Biochemist: The target is a Fis family transcriptional regulator from Burkholderia.

Target sequence: MRKATSRNRRPLTKAQLLPIPAAELRRIQLKHHVALAALRDANDDVAQVATLLNAIYLAYFLDPAEPGPYRRAETALQDCADRAARGESSVLTDLERAAVEYVLAHLDAQLAAVPMHRYIAAFERLQRVTTADTVVSPIPAG

Starting minibinder: MSKEEMYERLKDFMIFIVEKKGDVTEEELKEIKKEIKEKVKEFKEGKASAEDLRELLKSVKYKSDEAKPYIFNFKLFLALLE

Predicted complex (target, then binder):
Amino acid sequence: MRKATSRNRRPLTKAQLLPIPAAELRRIQLKHHVALAALRDANDDVAQVATLLNAIYLAYFLDPAEPGPYRRAETALQDCADRAARGESSVLTDLERAAVEYVLAHLDAQLAAVPMHRYIAAFERLQRVTTADTVVSPIPAG
Amino acid sequence: MSKEEMYERLKDFMIFIVEKKGDVTEEELKEIKKEIKEKVKEFKEGKASAEDLRELLKSVKYKSDEAKPYIFNFKLFLALLE
Repeated sequence: MRKATSRNRRPLTKAQLLPIPAAELRRIQLKHHVALAALRDANDDVAQVATLLNAIYLAYFLDPAEPGPYRRAETALQDCADRAARGESSVLTDLERAAVEYVLAHLDAQLAAVPMHRYIAAFERLQRVTTADTVVSPIPAG
Repeated sequence: MSKEEMYERLKDFMIFIVEKKGDVTEEELKEIKKEIKEKVKEFKEGKASAEDLRELLKSVKYKSDEAKPYIFNFKLFLALLE
């Protein structure tokens, strides 16, 4: 028996209208930038690429008007992952790094500004994308 | 979604990948499901690492390259739990 969607509408709590708490905000933002800095090492490059791709997708879900910068960052990370899978250097080129850094800086500002409920909704969308039966980038090509 | 629910979804998605994309006998599938359940429990308890989970799926033989995008998505989801 599955009636969850019709019964899951709830008013927002006052906490959900507030921004992300400062300690949690710092933890989230730091995780992204540590991942970028750590990507130079061959060890954990899969985990670092995954962390950064999730950040790119989260940024897109919070501000989807212009998909181009998000697609460029996604492509940079995918190209990095492809090189690593071929046994080549997994170091980001200067252009690839700039593409990722641009989106992370935008995301830092968004996370500082959005109310908690918008962050949670974007995070839940990310969960659905990463466990979907159909694997498609959430960022449109055009 | 609570973190507890995310661990359950992680377990279910790992089983989905092996069940649908794995080149495994029914007997092998039963053993791999057991290993997944145990390793996710250990991961939740801090007794196993994310790398242990990645290695578990890497050890499975897959029917085709169709598995690769799902294994990639598993890595994305696993990163959310860190």

All the structures and binding outcomes we discuss are computed, not measured.

The first round puts tyrosine in place of the binder's Leu76. That leucine, in helix 4, lies against the target's Ala50, Leu53, Asn54 and Thr130, and makes a backbone hydrogen bond with Asn54. What happens?

Structural biologist: It is a large predicted loss, and the starting design remains the current lead. The variant cannot be placed on the target with confidence. A broad, rigid ring may not fit the space leucine occupies.

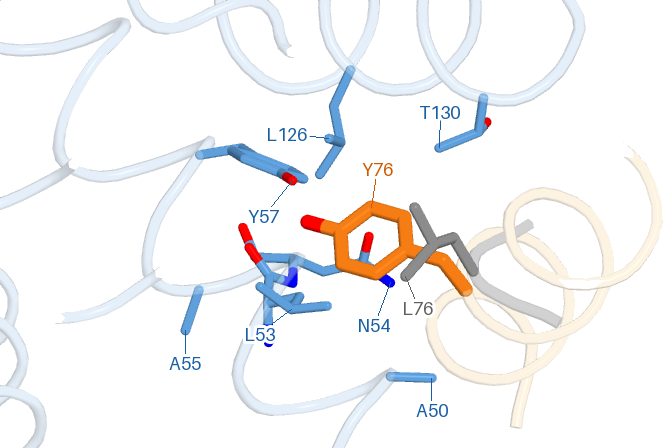
Tyrosine in place of Leu76, overlaid on the earlier pose near Ala50, Leu53, Asn54 and Thr130, with the old side chain gray, the new one orange and target residues blue. The close-ups each come from a single predicted structure, whose polar contacts are dashed; a bond that most other predictions lack is treated as absent in the text.

Biochemist: What about threonine in place of the binder's Asn73? The asparagine, also in helix 4, hydrogen-bonds to the target's backbone at Val129 and touches Thr130 and Val135.

Structural biologist: That is predicted to be very harmful, so it is dropped. Again, no reliable binding arrangement emerges. Threonine is shorter and may not reach the target's backbone as the amide does.

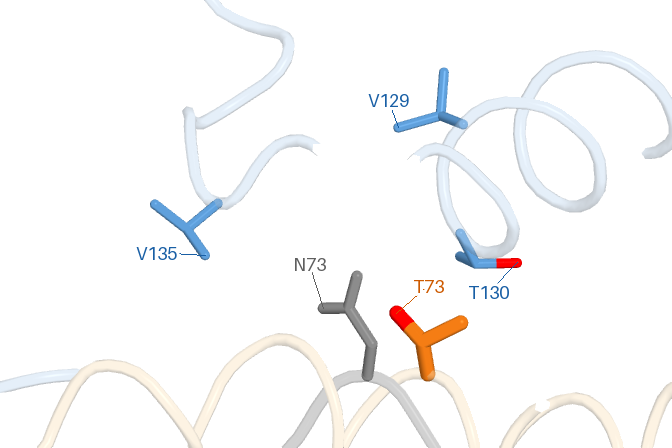
Threonine in place of Asn73, with the target's Val129, Thr130 and Val135.

Biochemist: And lysine in place of the binder's Pro69, which rests against the target's Val135 from helix 4?

Structural biologist: It is far inferior by the score, and proline stays. The complex is too uncertain to interpret. Proline's ring may both shape this stretch of backbone and suit a nonpolar neighbor better than lysine does.

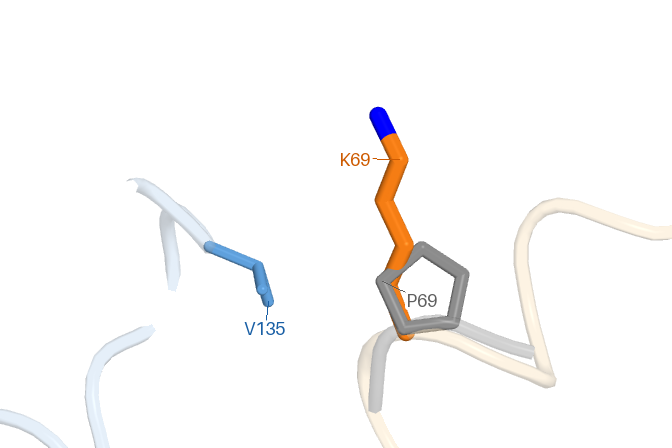
Lysine in place of Pro69, overlaid on the earlier pose beside the target's Val135.

Biochemist: Next is leucine in place of the binder's Lys75, a helix 4 residue touching the target's Val46.

Structural biologist: That is a predicted gain, and the variant becomes the current lead. Leucine keeps the Val46 contact, and a hydrocarbon side chain probably suits valine better than a charged one. Elsewhere, the binder's Met1 gains a backbone hydrogen bond with the target's Gln127, while its Asn73 leaves Val135.

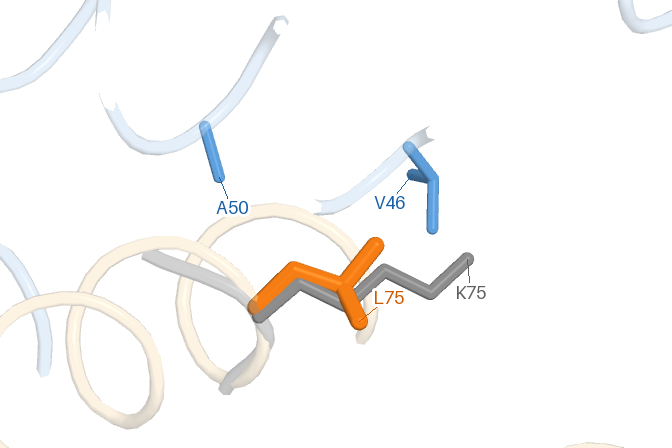
Leucine in place of Lys75, with the target's Val46 and Ala50.

Biochemist: In helix 1, the binder's Phe16 leans on the target's Asp133. How does leucine in place of Phe16 fare?

Structural biologist: It is predicted to be harmless, but offers no advantage and is not kept. Leucine has no lasting contact with the target. The binder's Arg9 and Phe13 lose contacts with Thr131, while its Arg54 and Phe72 reach Ala47 and Ala50. The ring's contact seems dispensable, or is offset by these shifts.

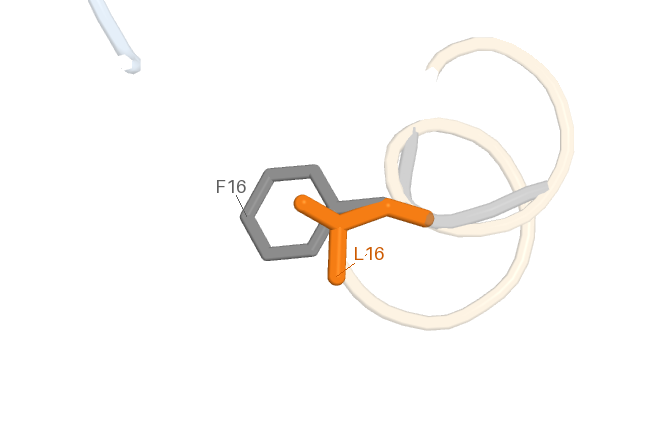
Leucine in place of Phe16, with the old binder overlaid on the new pose and no target residue near enough to draw.

Biochemist: Now take arginine in place of the binder's Leu76, which sits among the target's Ala50, Leu53, Asn54 and Thr130.

Structural biologist: The replacement is predicted to be helpful and joins Leu75 in the current lead. Arginine retains leucine's contacts, reaches the target's Tyr57, and adds hydrogen bonds to Asn54 and Thr130. Its flexible stem can plausibly do leucine's job while the tip satisfies polar neighbors. The gain comes despite some lost contacts, including that of the binder's Leu75 with Val46.

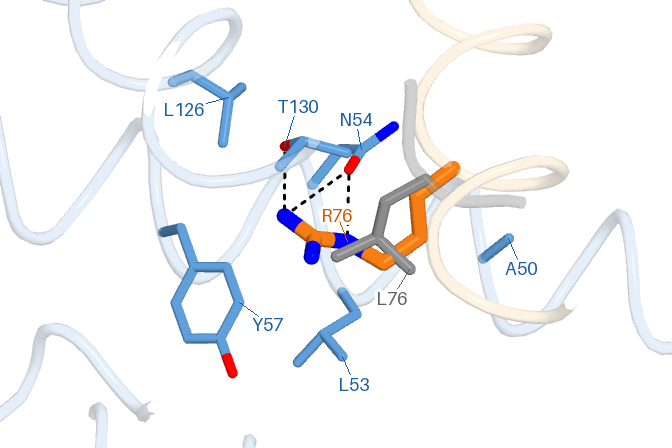
Arginine in place of Leu76, with the target's Ala50, Leu53, Asn54, Tyr57 and Thr130.

Biochemist: Its neighbor in the binder, Phe77, covers the target's Gln127, Thr130 and Thr131. What does arginine in place of Phe77 do?

Structural biologist: It is superior by the score, so the current lead now carries Leu75, Arg76 and Arg77. Arginine touches only Thr131. Elsewhere, the binder's Lys68 gains a hydrogen bond to the target's Ala85 backbone, and its Met6 meets Thr131 as Arg9 and Phe13 withdraw. These polar surroundings may suit arginine, but the contacts give no clear explanation.

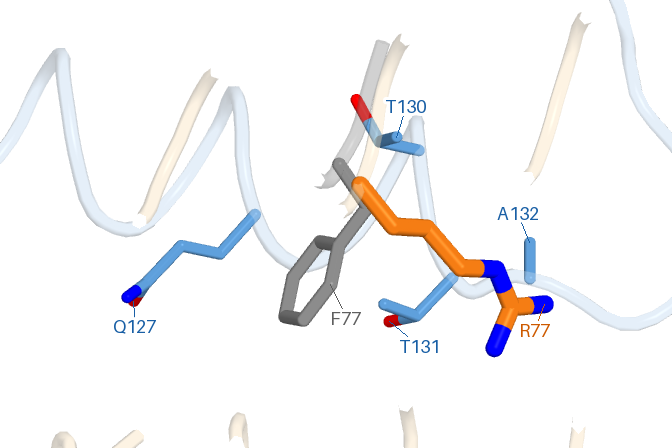
Arginine in place of Phe77, with the target's Gln127, Thr130 and Thr131.

Biochemist: The binder's Lys68, in helix 4, touches the target's Ala85 as well as bonding to its backbone. What of isoleucine in place of Lys68?

Structural biologist: The two are level by the score, and lysine stays. Isoleucine still touches Ala85 but cannot make the hydrogen bond, which suggests that bond contributes little.

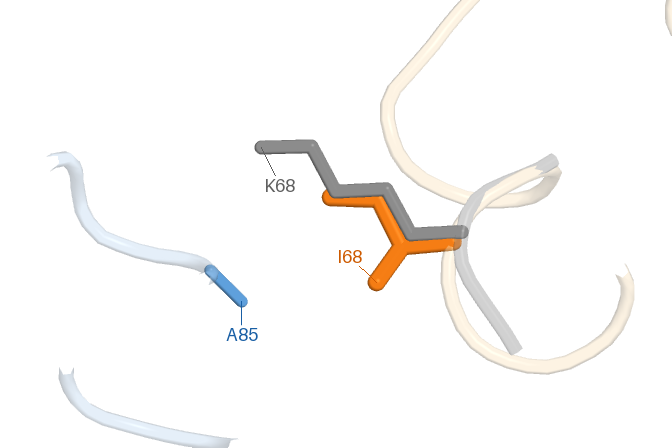
Isoleucine in place of Lys68, beside the target's Ala85.

Biochemist: And glutamate in place of Lys68, reversing the binder's charge beside the target's Ala85?

Structural biologist: There is no predicted gain or loss, so the current lead stands. Glutamate also keeps the contact without the hydrogen bond, amid small rearrangements elsewhere. With positive, negative and nonpolar side chains performing alike, this position appears permissive.

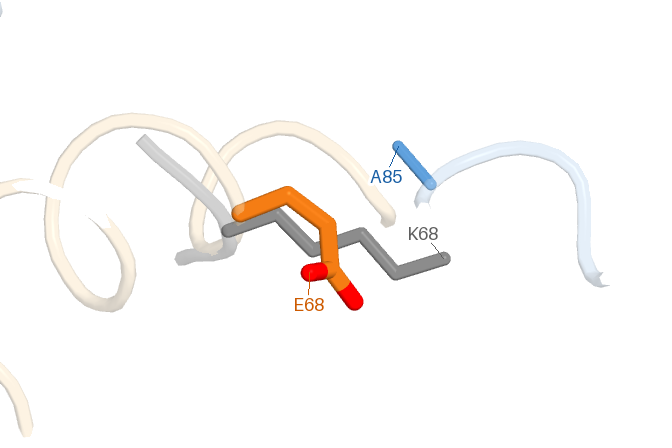
Glutamate in place of Lys68, beside the target's Ala85.

Biochemist: Further along helix 4, the binder's Leu80 nestles among the target's Asn54, Phe123, Leu126, Gln127 and Thr130. How does lysine in place of Leu80 do?

Structural biologist: It is predicted to be strongly harmful and is discarded. Lysine touches the same residues except Asn54, and the binder's Arg76 loses its hydrogen bond to Thr130. Placing a charge against Phe123 and Leu126 is probably costly, since it gives up water without finding an opposite charge.

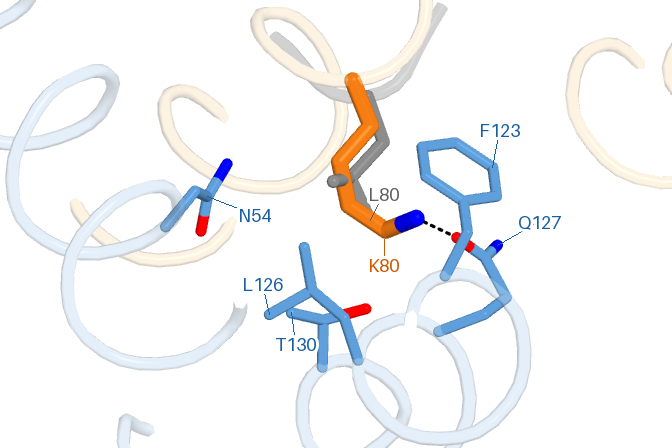
Lysine in place of Leu80, with the target's Asn54, Phe123, Leu126, Gln127 and Thr130.

Biochemist: The binder's Met1, in a loop, touches the target's Gln127 and makes a backbone hydrogen bond with it. What about arginine in place of Met1?

Structural biologist: That is predicted to be harmless, though not enough to displace the current lead. Arginine gives up Gln127 and hydrogen-bonds to the target's Thr131 instead. A mobile chain end can presumably trade partners at little cost.

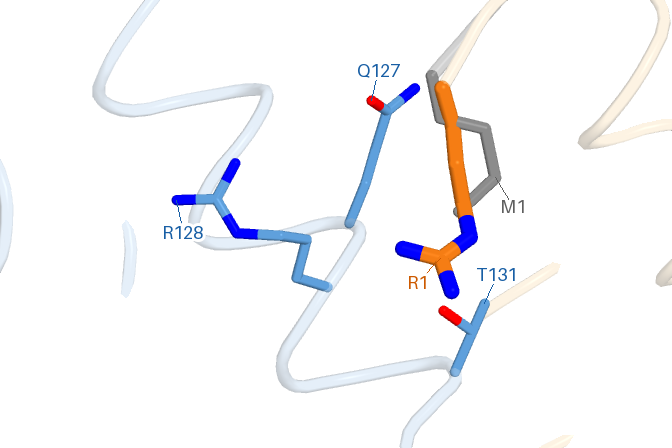
Arginine in place of Met1, with the target's Gln127, Arg128 and Thr131.

Biochemist: At the binder's other end, the loop residue Glu82 has a backbone hydrogen bond with the target's Arg27. Does aspartate in place of Glu82 matter?

Structural biologist: The prediction hardly moves, and glutamate is retained. The backbone bond switches to the target's Lys31. Either acidic residue finds a basic partner, so side-chain length seems unimportant here.

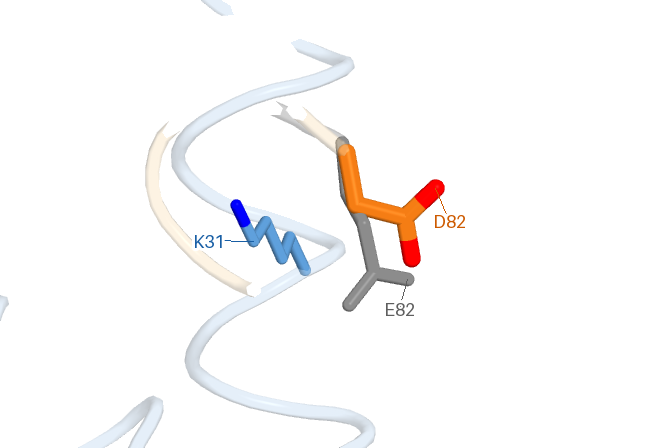
Aspartate in place of Glu82, beside the target's Lys31.

Biochemist: Consider arginine in place of the binder's Leu80, in that hollow formed by the target's Asn54, Phe123, Leu126, Gln127 and Thr130.

Structural biologist: A large predicted loss follows, so leucine stays. Arginine touches Phe123, Leu126 and Gln127 but loses Asn54 and Thr130, and the binder's Arg76 again loses its bond to Thr130. As with lysine, a long, charged side chain seems poorly matched to a partly nonpolar hollow.

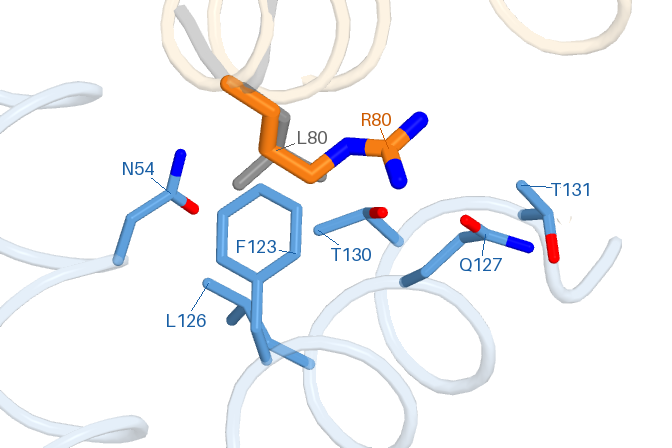
Arginine in place of Leu80, with the target's Asn54, Phe123, Leu126, Gln127 and Thr130.

Biochemist: The binder's Ala79, in helix 4, has a backbone hydrogen bond with the target's Lys31. What comes of glutamate in place of Ala79?

Structural biologist: It ties with the current lead by the score and is not adopted. Glutamate forms a salt bridge with Lys31, touches Thr51 and hydrogen-bonds to Asn54, while the binder's Glu82 loses its bond to Arg27. That loss, or the cost of pulling water off the new charge, may cancel the benefit.

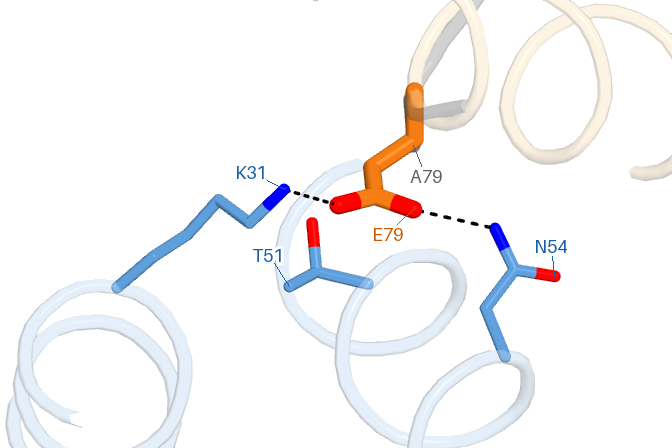
Glutamate in place of Ala79, with the target's Lys31, Thr51 and Asn54.

Biochemist: The binder's Arg76 touches the target's Ala50, Leu53 and Tyr57, and hydrogen-bonds to Asn54 and Thr130. How about glutamine in place of Arg76?

Structural biologist: This is predicted to be harmless, with no gain, so arginine remains. Glutamine keeps Ala50 and the hydrogen bonds to Asn54, but loses Leu53, Tyr57 and Thr130. The binder's Arg77 picks up a bond to the Thr130 backbone. A flexible side chain that bonds to Asn54 may matter more than positive charge.

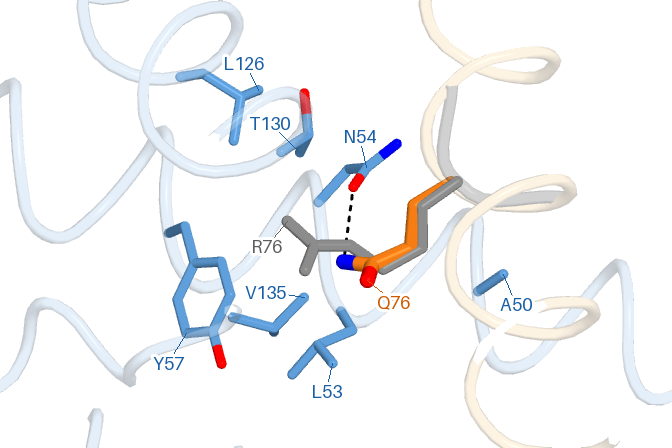
Glutamine in place of Arg76, with the target's Ala50, Leu53, Asn54, Tyr57 and Thr130.

Biochemist: And isoleucine in place of the binder's Arg76, with the same target neighbors at stake?

Structural biologist: That is inferior by the score and is set aside. Isoleucine touches Ala50, Leu53 and Asn54 and keeps the backbone hydrogen bond, but its side chain can form none. The binder's Met6 and Arg77 also lose target contacts. The missing polar tip is a likely cause, and branching next to the backbone may also suit the helix poorly.

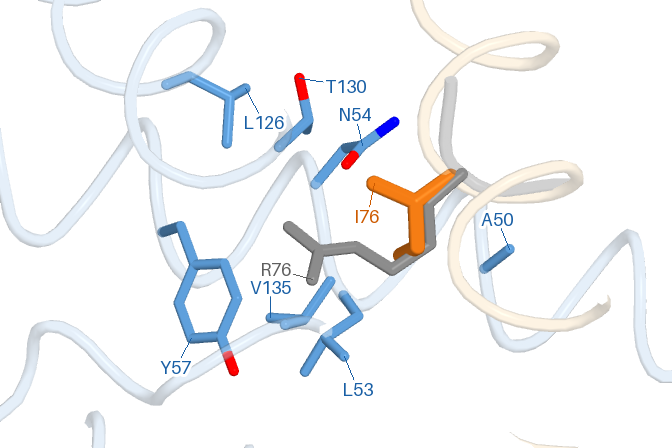
Isoleucine in place of Arg76, with the target's Ala50, Leu53, Asn54, Tyr57 and Thr130.

Biochemist: In helix 3, the binder's own Arg54 lies against the target's Ala47. What does glutamine in place of Arg54 change?

Structural biologist: Very little by the score, and the current lead is unchanged. Glutamine only grazes Ala47, so this contact probably carries little weight.

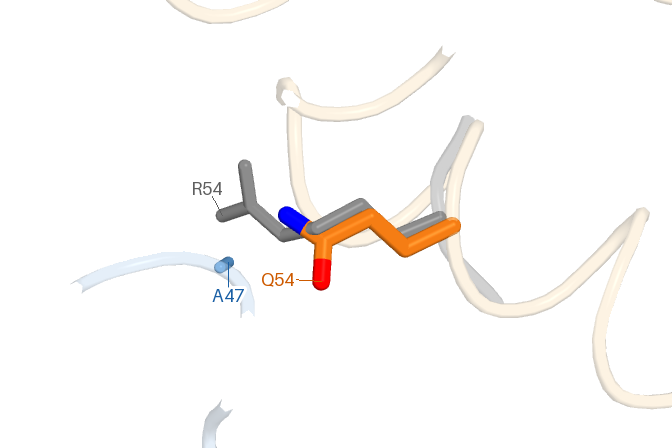
Glutamine in place of the binder's Arg54, beside the target's Ala47.

Biochemist: What about valine in place of the binder's Arg76, which reaches the target's Tyr57 and bonds to Asn54 and Thr130?

Structural biologist: It is a predicted loss and is not carried forward. Valine touches Ala50 and Val135 and keeps the backbone bond with Asn54, but misses Leu53, Tyr57 and Thr130. Like isoleucine, it probably suffers from being short and unable to hydrogen-bond through its side chain.

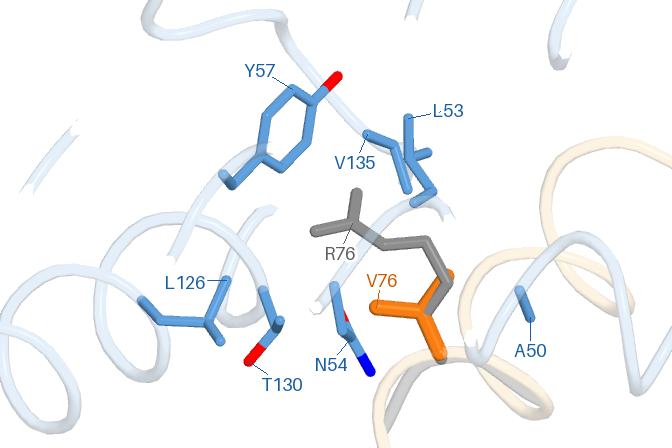
Valine in place of Arg76, with the target's Ala50, Leu53, Asn54, Thr130 and Val135.

Biochemist: And threonine in place of the binder's Leu80, among the target's Asn54, Phe123, Leu126, Gln127 and Thr130?

Structural biologist: That is predicted to be harmful, though less so than lysine or arginine, and leucine is kept. Threonine loses Asn54 and Thr130, and the binder's Asn73 and Arg76 both lose hydrogen bonds to Thr130, although its Arg77 gains one. Threonine avoids burying a charge but is probably too small and polar to fill the hollow.

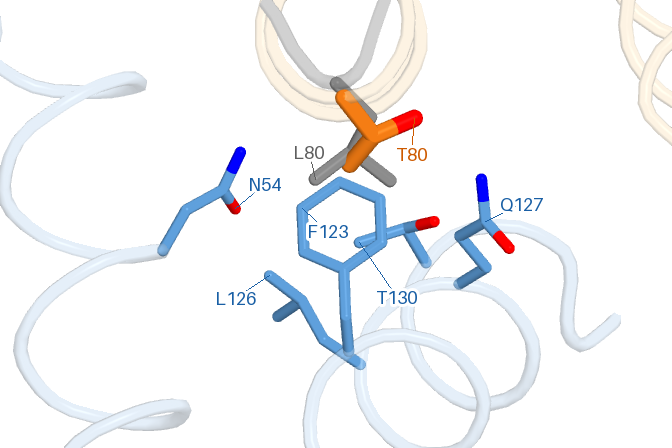
Threonine in place of Leu80, with the target's Asn54, Phe123, Leu126, Gln127 and Thr130.

Biochemist: Which design comes out best overall?

Structural biologist: The one from the seventh round, with leucine in place of Lys75, arginine in place of Leu76 and arginine in place of Phe77. It is far superior to the start by the score, and its interface is predicted with confidence.

Final sequence: MSKEEMYERLKDFMIFIVEKKGDVTEEELKEIKKEIKEKVKEFKEGKASAEDLRELLKSVKYKSDEAKPYIFNFLRRLALLE

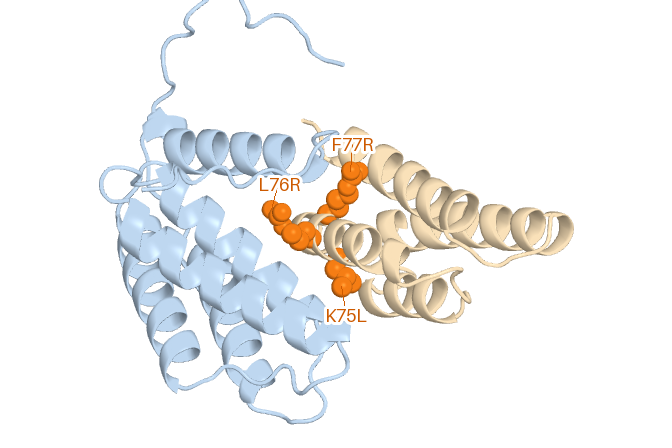
The final complex, with the target pale blue, the binder pale orange and side chains that differ from the start as orange spheres.

Biochemist: So what does this target want from a binder?

Structural biologist: The predictions favor an interface carried by the binder's helix 4. Position 80 does best with leucine against the target's Phe123 and Leu126; charged or small polar replacements fare poorly. Position 76 favors a flexible side chain with a polar tip, arginine or glutamine, that hydrogen-bonds to the target's Asn54. Tyrosine, isoleucine and valine are best avoided there.

Leucine is preferred over lysine at position 75, beside the target's Val46 and Ala47, and arginine over phenylalanine at 77, beside Thr131. The binder's Asn73, which bonds to the Thr130 backbone in the final model, and its Pro69 look worth preserving, though each faces only one alternative. Its Phe72 lies against the target's Val49, Ala50, Leu53 and Ala81 but is never varied.

Binder positions 1, 16, 54, 68, 79 and 82 tolerate the replacements tried without improving, even when a salt bridge appears. The predictions favor matching the chemistry at positions 75, 76, 77 and 80 over adding contacts around the edge.